Substitutions in an antibody Fv against FluMu protein gp41

The target is the Mu-like prophage FluMu protein gp41 from Gallibacterium.

Target sequence: MDKLLLGITYQNHVHYHFDVLPLTLAGECQAMEVIENLGLHDIDTLNYQQQRLVELAYLAQQMTIEGIPRDVLTPEFLFNALTTDDYVLINEKIADMRKKRIDAGANQASNSVD

Starting Fv, numbered sequentially along each chain: VH: QVQLQESGPGLVKPSETLSLTCTVSGFSITESNSHWVRQAPGKGLEWLGVIFIDGETSYNTPFTSRLTISVDTSKNQFSLKLSSVTAADTAVYYCARYDKSGQAHWGQGTLVTVSS VL: EIVLTQSPDFQSVTPKEKVTITCRASQSVYRRLHWYQQKPDQSPKLLIKHASTLESGIPSRFSGSGSGTDFTLTINSLEAEDAATYYCQQKLYLPETFGQGTKLEIK

Here is the predicted structure of the unmutated complex.
Amino acid sequence: MDKLLLGITYQNHVHYHFDVLPLTLAGECQAMEVIENLGLHDIDTLNYQQQRLVELAYLAQQMTIEGIPRDVLTPEFLFNALTTDDYVLINEKIADMRKKRIDAGANQASNSVD
Amino acid sequence: QVQLQESGPGLVKPSETLSLTCTVSGFSITESNSHWVRQAPGKGLEWLGVIFIDGETSYNTPFTSRLTISVDTSKNQFSLKLSSVTAADTAVYYCARYDKSGQAHWGQGTLVTVSS
Amino acid sequence: EIVLTQSPDFQSVTPKEKVTITCRASQSVYRRLHWYQQKPDQSPKLLIKHASTLESGIPSRFSGSGSGTDFTLTINSLEAEDAATYYCQQKLYLPETFGQGTKLEIK
Repeated sequence: MDKLLLGITYQNHVHYHFDVLPLTLAGECQAMEVIENLGLHDIDTLNYQQQRLVELAYLAQQMTIEGIPRDVLTPEFLFNALTTDDYVLINEKIADMRKKRIDAGANQASNSVD
Repeated sequence: QVQLQESGPGLVKPSETLSLTCTVSGFSITESNSHWVRQAPGKGLEWLGVIFIDGETSYNTPFTSRLTISVDTSKNQFSLKLSSVTAADTAVYYCARYDKSGQAHWGQGTLVTVSS
Repeated sequence: EIVLTQSPDFQSVTPKEKVTITCRASQSVYRRLHWYQQKPDQSPKLLIKHASTLESGIPSRFSGSGSGTDFTLTINSLEAEDAATYYCQQKLYLPETFGQGTKLEIK
């Protein structure tokens, strides 16, 4: 389990421990539904904050924070609570996790041939 | 019907400021975000930055200290200023926008040469 | 910053052949990946938006596919007028980025 640099405040407590998840088809659908419900589907008519909310709709489907229920991790909650340092860290961990899973699959394919 | 036209000097001296204006017709600049993109001769497209419909800006990392994008809603224009230019800033400069239907609109581009 | 890497950089192609160009992102951009065509001395022209949606007025021989980090532009029967440079662009994360381009020439 990874640790945030600055953490997220929820109910007067700062939470640091997080995990990252791959984006599933269900997670992608949930993000797209949230984006549509917020009126954020347009390609280039969003303001700065709205653009960030689109990014966070996808991010919310790929992370968990220990001690914070998943239904609390909305784009709006993350926009207000997630620091820029931790935003970068979470995205780096998602990229690392994806790379590790791809590498593990390549190794298993090699082992299966054996 | 939607048209974007870049205008400004084609020759700029090193260390000076490159200044361009994009005039938009057939569509309000308050309805979508406004972008600047450039292309050095023989090279690929490079995104420079955007001014959002709420007036916030975001610039590509190499340009954060030198680039300013601004808007004049009364003239339906947006502008680019790039300070302290060098020969590396020689490029064709494009303004670009998407409309609400998701259709892209680009200006014809203007070549700016940085030379003594 | 999201790096988009296109492959190949250059391809000499014969008319009527199927052409495939790839774009790989350094991290997921989901479906917010767009394809442009640029002919010499012209502005870029949008072909495909949101990975796979064909822009109005673009011939059906063009198609796009992919999601996440791996994307493909396909031309299903190349015509002489398709000789151009093709760029992918992501518009999800700031700064927005383009791929380095893929130049297609007709043999």

Every structure and binding outcome here comes from prediction, and none has been measured.

What happens on changing light-chain Glu55 to Leu? Predicted affinity is lower, so the starting design remains the parent sequence. Neither residue at this CDR-L2 position keeps in touch with the target. Elsewhere, target Asp44 loses a hydrogen bond from heavy-chain Asn33 and packing from heavy-chain His35, though the contacts do not reveal why.

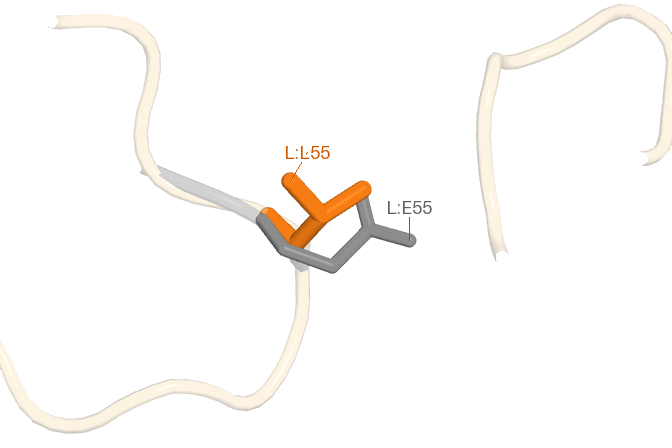
Light-chain Glu55 to Leu, with the old binder overlaid on the new pose, the old side chain gray and the new orange; target residues, blue in other close-ups, are too distant to appear. Each close-up shows one of several predicted models, with close polar atoms joined by dashes; a bond that most other predictions lack is treated as absent in the text.

How does light-chain His34 to Tyr fare in CDR-L1? It is computed to be unfavorable and is dropped. Both rings lie against target Ile43, but heavy-chain Tyr98 loses that residue, and heavy-chain Asn33 and His35 give up contacts with target Asp44. The larger ring may crowd this shared site.

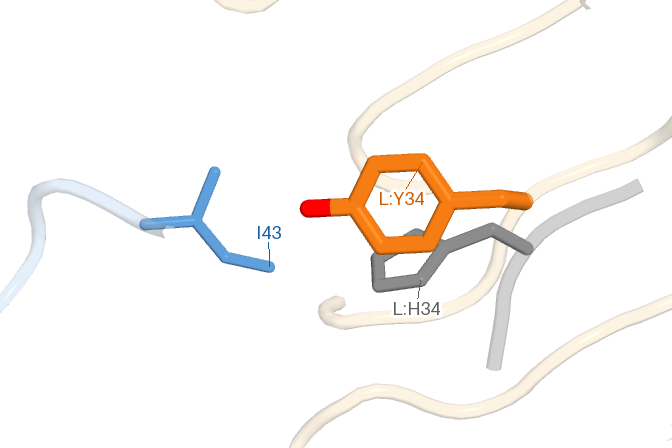
Light-chain His34 to Tyr, beside target Ile43.

What follows from pairing heavy-chain Asn33 to Ser with heavy-chain Asp99 to Ser? The variant is less likely to bind, by the model, and is set aside. In CDR-H1, Asn33 hydrogen-bonds to target Asp44 and the backbone of target Leu46, while Asp99 in CDR-H3 only grazes target Thr45. Losing the asparagine's bonds is a plausible cause, but the variant cannot be placed reliably and neither substitution is tested alone.

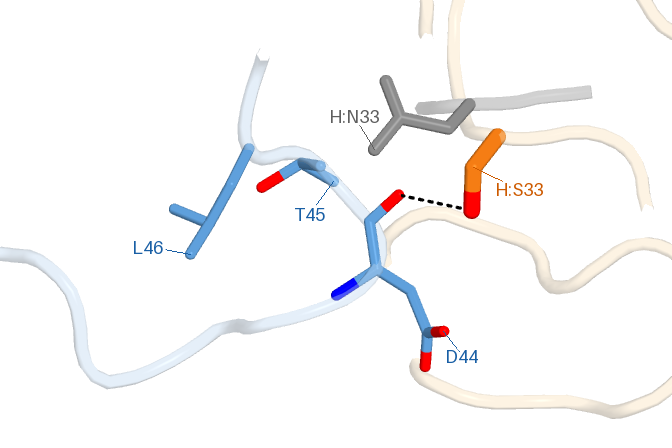
Heavy-chain Asn33 to Ser, with target Asp44, Thr45 and Leu46.

What does heavy-chain Asp54 to Tyr do in CDR-H2? It lowers predicted affinity, and the parent sequence stands. The aspartate rests against target Asn47 and hydrogen-bonds to the backbone of target Tyr48. A bulky ring may be a poor replacement for this short hydrogen-bond acceptor, although the new complex is too uncertain to show it.

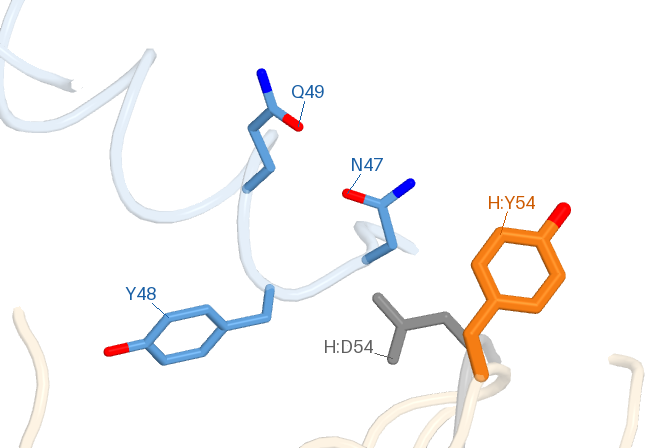
Heavy-chain Asp54 to Tyr, near target Asn47, Tyr48 and Gln49.

How do heavy-chain Ile53 to Tyr and heavy-chain Gln103 to Arg fare together? Predicted affinity is higher, and both enter the parent sequence. In CDR-H2, Tyr53 keeps the isoleucine's packing against target Leu46 and Asn47, reaches target Thr45, and adds hydrogen bonds to target Asn47 and Gln50. Position 103 in CDR-H3 has no lasting contact before or after.

Elsewhere, light-chain Arg31 settles against target Glu28 and Met32, while heavy-chain Asp54 and Glu56 let go of target Tyr48. Tyrosine, offering both a ring and a hydroxyl, seems the likelier contributor, but this round does not separate the two substitutions.

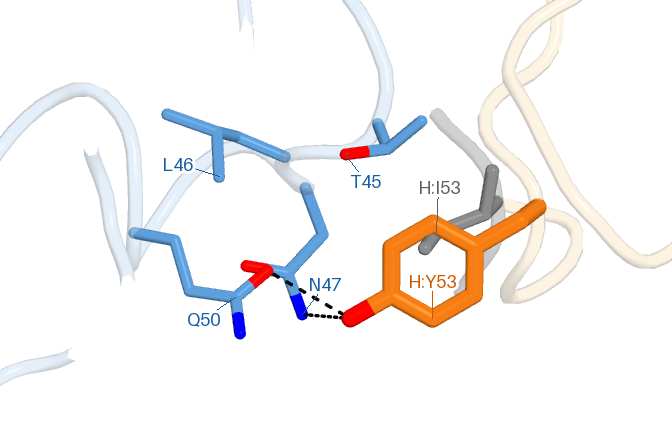
Heavy-chain Ile53 to Tyr, among target Thr45, Leu46, Asn47 and Gln50.

What comes of combining heavy-chain Asn33 to Ser with light-chain Leu92 to Tyr? The pair is computed to be strongly unfavorable and is discarded. Asn33 bonds to the target backbone at Asp44 and Leu46. Leu92, in CDR-L3, lies against target Val54 and Glu55 and uses its backbone to bond to target Arg52. Serine may be too short or tyrosine too large, but there is no dependable structure to decide between them.

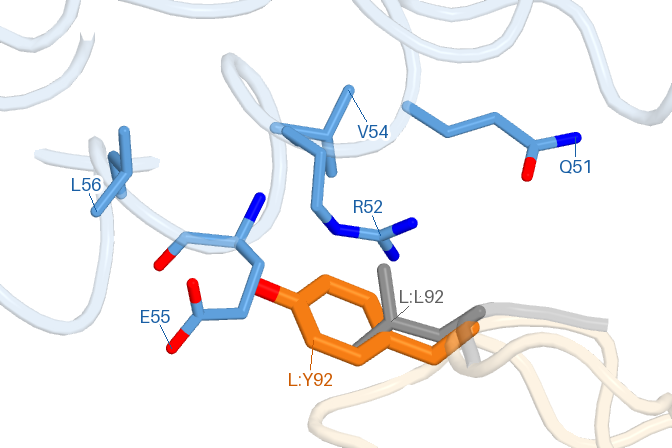
Light-chain Leu92 to Tyr, with the variant overlaid on the earlier pose, near target Gln51, Arg52, Val54, Glu55 and Leu56.

What is the effect of light-chain Tyr93 to Ile in CDR-L3? By the model, the Fv is less likely to bind, so tyrosine stays. Either side chain touches target Glu55. Heavy-chain contacts with target Tyr48 return, but heavy-chain Tyr53 loses its hydrogen bond to target Asn47 and heavy-chain Tyr98 leaves target Ile43. The light-chain ring may help set how the whole Fv sits.

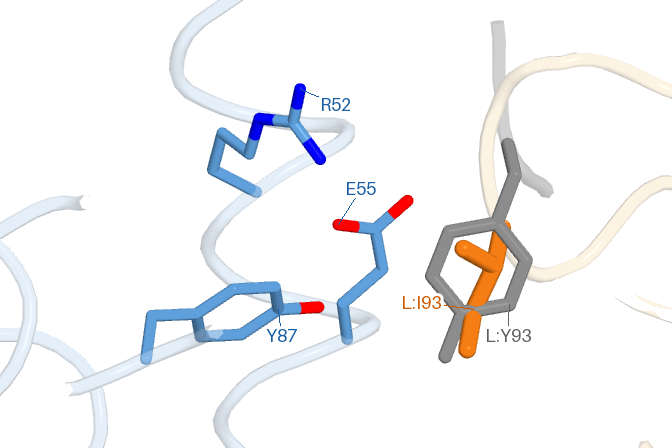
Light-chain Tyr93 to Ile, with target Arg52, Glu55 and Tyr87.

Where does heavy-chain Asp54 to Ser lead? Predicted affinity is much lower, and the substitution is rejected. In the current parent sequence, Asp54 hydrogen-bonds to target Asn47, whereas serine merely brushes target Tyr48. Neighboring heavy-chain Tyr53 also loses its bonds to target Asn47 and Gln50, which suggests that the aspartate steadies this stretch of CDR-H2.

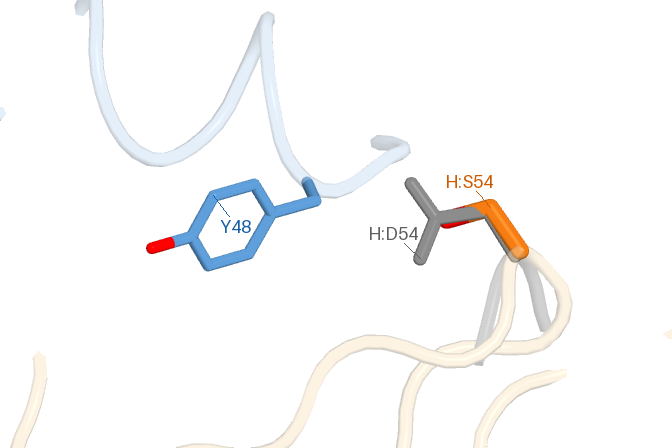
Heavy-chain Asp54 to Ser, with the old binder overlaid on the new pose, near target Tyr48.

What about heavy-chain Tyr53 to His together with light-chain Lys91 to Glu? This variant is far less likely to bind, by the model, and neither change is kept. Tyr53 bonds to target Asn47 and Gln50, and Lys91 in CDR-L3 forms a salt bridge with target Asp44. Glutamate would be expected to repel that aspartate, and histidine has less reach than tyrosine. No trustworthy arrangement emerges, so both explanations remain inferences.

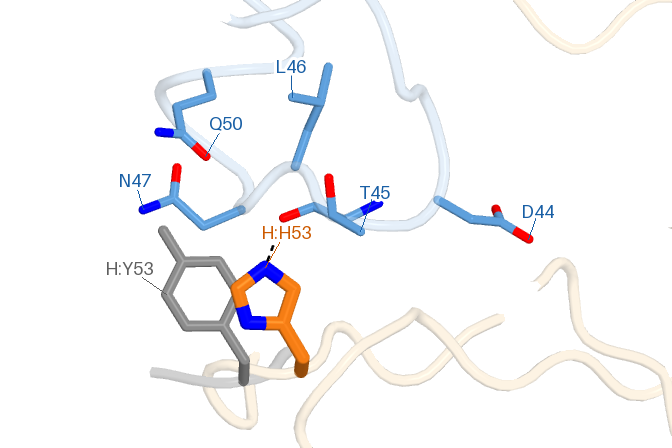
Heavy-chain Tyr53 to His, with target Asp44, Thr45, Leu46, Asn47 and Gln50.

How does the design respond to light-chain Glu55 to Gln? The substitution is computed to be favorable and joins the parent sequence. Neither residue holds a direct contact. Around target Asp44, light-chain His34 gains a hydrogen bond as heavy-chain His35 loses its hold, and heavy-chain Asp54 gains packing against target Asn47. Removing a negative charge may suit this acidic target surface. Leucine also removes it yet lowers predicted affinity in the first round, so staying polar may matter too.

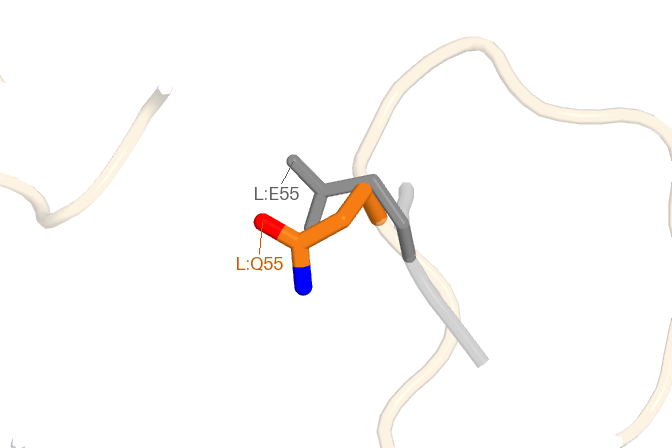
Light-chain Glu55 to Gln, with no target residue near enough to draw.

What results from light-chain Arg32 to Thr in CDR-L1? Predicted affinity rises, and threonine is carried forward. Both residues sit against target Ile43. With threonine, light-chain His50 gains a hydrogen bond to the backbone of target His41, and light-chain Lys91 gains packing against target Asp44. The compact side chain may let its neighbors settle closer.

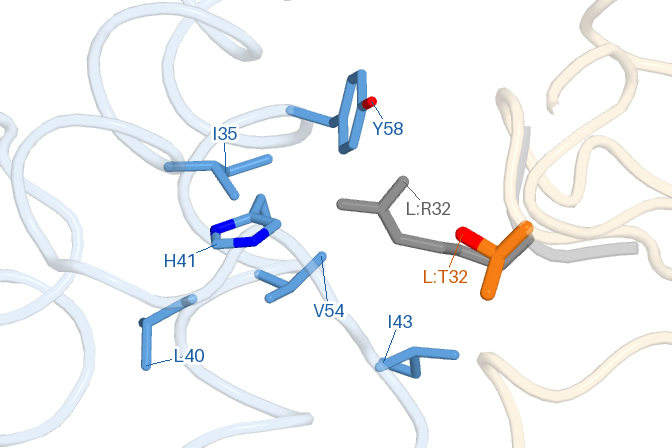
Light-chain Arg32 to Thr, among target Ile35, Leu40, His41, Ile43, Val54 and Tyr58.

In the same loop, what does light-chain Tyr30 to Met bring? It is computed to be highly unfavorable and is not retained. Methionine preserves the packing against target Leu23 and Tyr58 and also reaches target Glu28, but tyrosine's hydrogen bond to target Gln62 is gone. Bonds from heavy-chain Asn33 and Tyr53 disappear as well. Hydrophobic contact alone appears insufficient here.

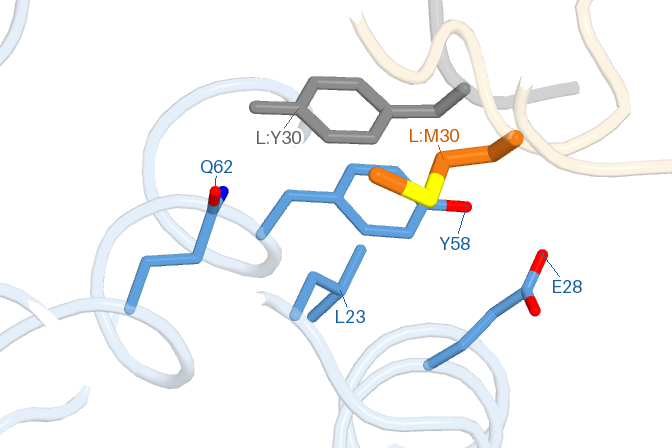
Light-chain Tyr30 to Met, with target Leu23, Glu28, Tyr58 and Gln62.

What happens when light-chain Lys49 to Tyr accompanies light-chain Lys91 to His? Predicted affinity falls sharply, so both lysines stay. Lys49, a framework residue, forms salt bridges with target Asp42 and Asp44, and Lys91 also pairs with the latter. The variant's position on the target is unresolved, but two largely neutral rings would probably leave these acids without countercharges.

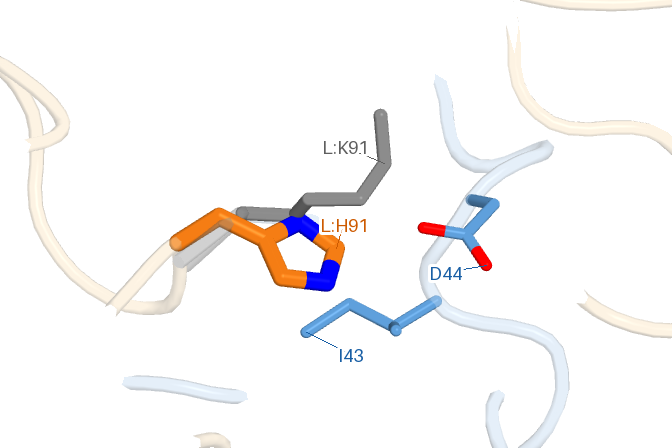
Light-chain Lys91 to His, beside target Ile43 and Asp44.

How does light-chain Lys91 to Met fare on its own? The model makes this variant much less likely to bind, and it is dropped. Methionine fits against target Ile43 and Asp44 but cannot form the lysine's salt bridge, and light-chain His50 loses its bond to the backbone of target His41. Since methionine resembles lysine in size and flexibility, the comparison points to the positive charge.

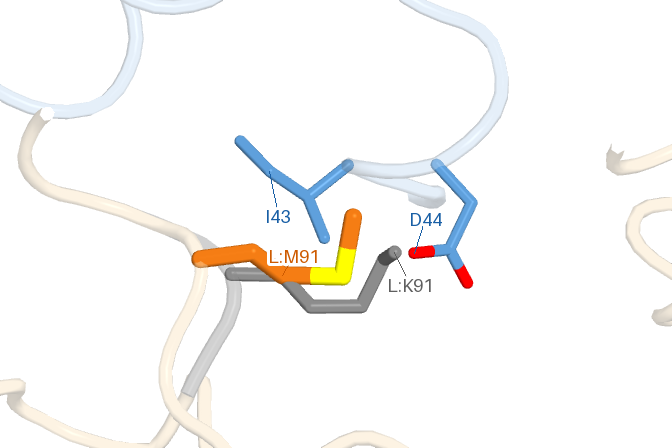
Light-chain Lys91 to Met, beside target Ile43 and Asp44.

What does light-chain Leu94 to Ile do in CDR-L3? Predicted affinity is about the same, and the parent sequence keeps leucine. Both isomers lean on target Tyr48, with no contacts changing elsewhere. That ring seems to accept either branching pattern.

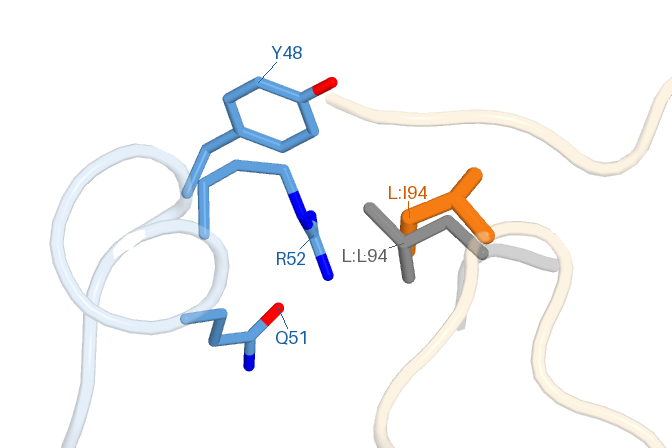
Light-chain Leu94 to Ile, near target Tyr48, Gln51 and Arg52.

What is the outcome of light-chain Lys49 to His? It is computed to be very unfavorable, so lysine remains. The salt bridges to target Asp42 and Asp44 vanish, and histidine finds no stable partner. Light-chain Glu96 also ends up near the like-charged target Asp44. Shorter and mostly uncharged, histidine probably lacks both the reach and the charge this site needs.

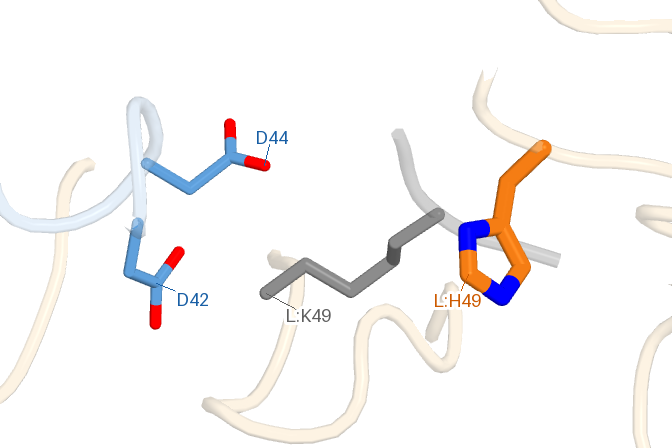
Light-chain Lys49 to His, with target Asp42 and Asp44.

How do heavy-chain Glu56 to Thr and light-chain Leu94 to Ile perform as a pair? They are computed to be roughly neutral, and neither is adopted. In this parent sequence, Glu56 in CDR-H2 has no persistent contact with the target, and threonine makes none either. Ile94 again takes over the leucine's packing against target Tyr48, consistent with an essentially unchanged interface.

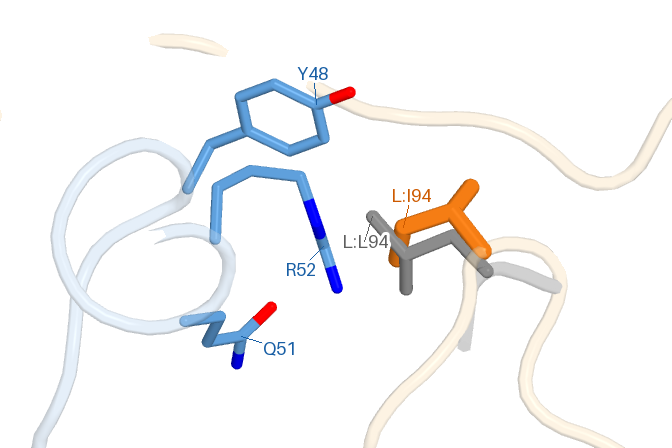
Light-chain Leu94 to Ile in the paired variant, with target Tyr48, Gln51 and Arg52.

What follows from heavy-chain Asp54 to Ala plus light-chain Arg31 to Lys? Predicted affinity is lower, leaving the parent sequence in place. Lysine in CDR-L1 maintains the arginine's contact with target Met32. Alanine gives up the aspartate's hydrogen bond and packing with target Asn47, and heavy-chain Tyr53 loses its bond there too. Earlier rounds at position 54 make alanine the likelier cause, though it is not isolated here.

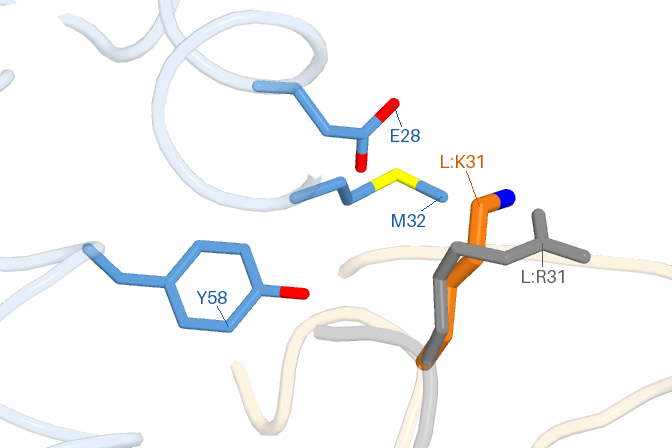
Light-chain Arg31 to Lys, near target Glu28, Met32 and Tyr58.

The best design overall carries heavy-chain Ile53 to Tyr and Gln103 to Arg, with light-chain Arg32 to Thr and Glu55 to Gln. By the model, it is far more likely to bind than the starting Fv, and its interface is predicted with confidence.

Final sequence: VH: QVQLQESGPGLVKPSETLSLTCTVSGFSITESNSHWVRQAPGKGLEWLGVIFYDGETSYNTPFTSRLTISVDTSKNQFSLKLSSVTAADTAVYYCARYDKSGRAHWGQGTLVTVSS VL: EIVLTQSPDFQSVTPKEKVTITCRASQSVYRTLHWYQQKPDQSPKLLIKHASTLQSGIPSRFSGSGSGTDFTLTINSLEAEDAATYYCQQKLYLPETFGQGTKLEIK

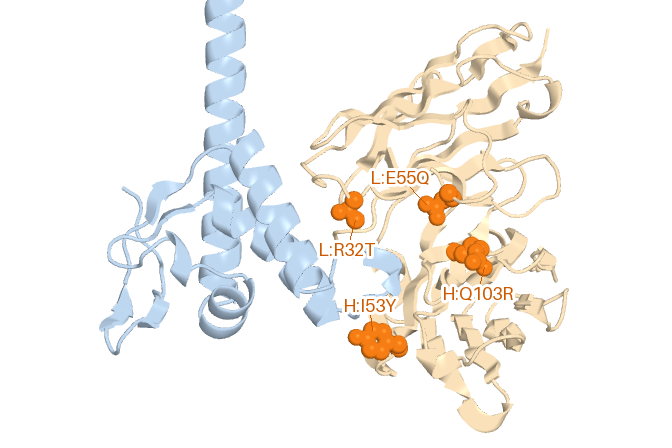
The whole final complex, with the target pale blue, the binder pale orange and the side chains that differ from the start as orange spheres.

What, then, does this target want from a binder? The predictions favor long, positively charged side chains facing target Asp42 and Asp44, supplied by light-chain Lys49 and Lys91. Around them, light-chain His34 and His50 and heavy-chain Asn33 hydrogen-bond to the same stretch of target, while a compact light-chain Thr32 meets target Ile43.

On either side, the model favors residues that both pack and hydrogen-bond. Heavy-chain Tyr53 and Asp54 hold target Asn47, supported by the ring of heavy-chain Phe52, and light-chain Tyr30 covers target Leu23 and Tyr58 while bonding to target Gln62. Tyrosine is also preferred over isoleucine at light-chain position 93, and neutral, polar glutamine at light-chain position 55. Light-chain position 94 accepts leucine or isoleucine, and heavy-chain position 56 appears to tolerate threonine.

The predictions argue against neutralizing or reversing the charge of either lysine, replacing heavy-chain Asp54, trading light-chain Tyr30 or Tyr93 for a nonaromatic hydrophobe, or enlarging light-chain His34. Serine at heavy-chain position 33 is also suspect, although it appears only alongside other substitutions.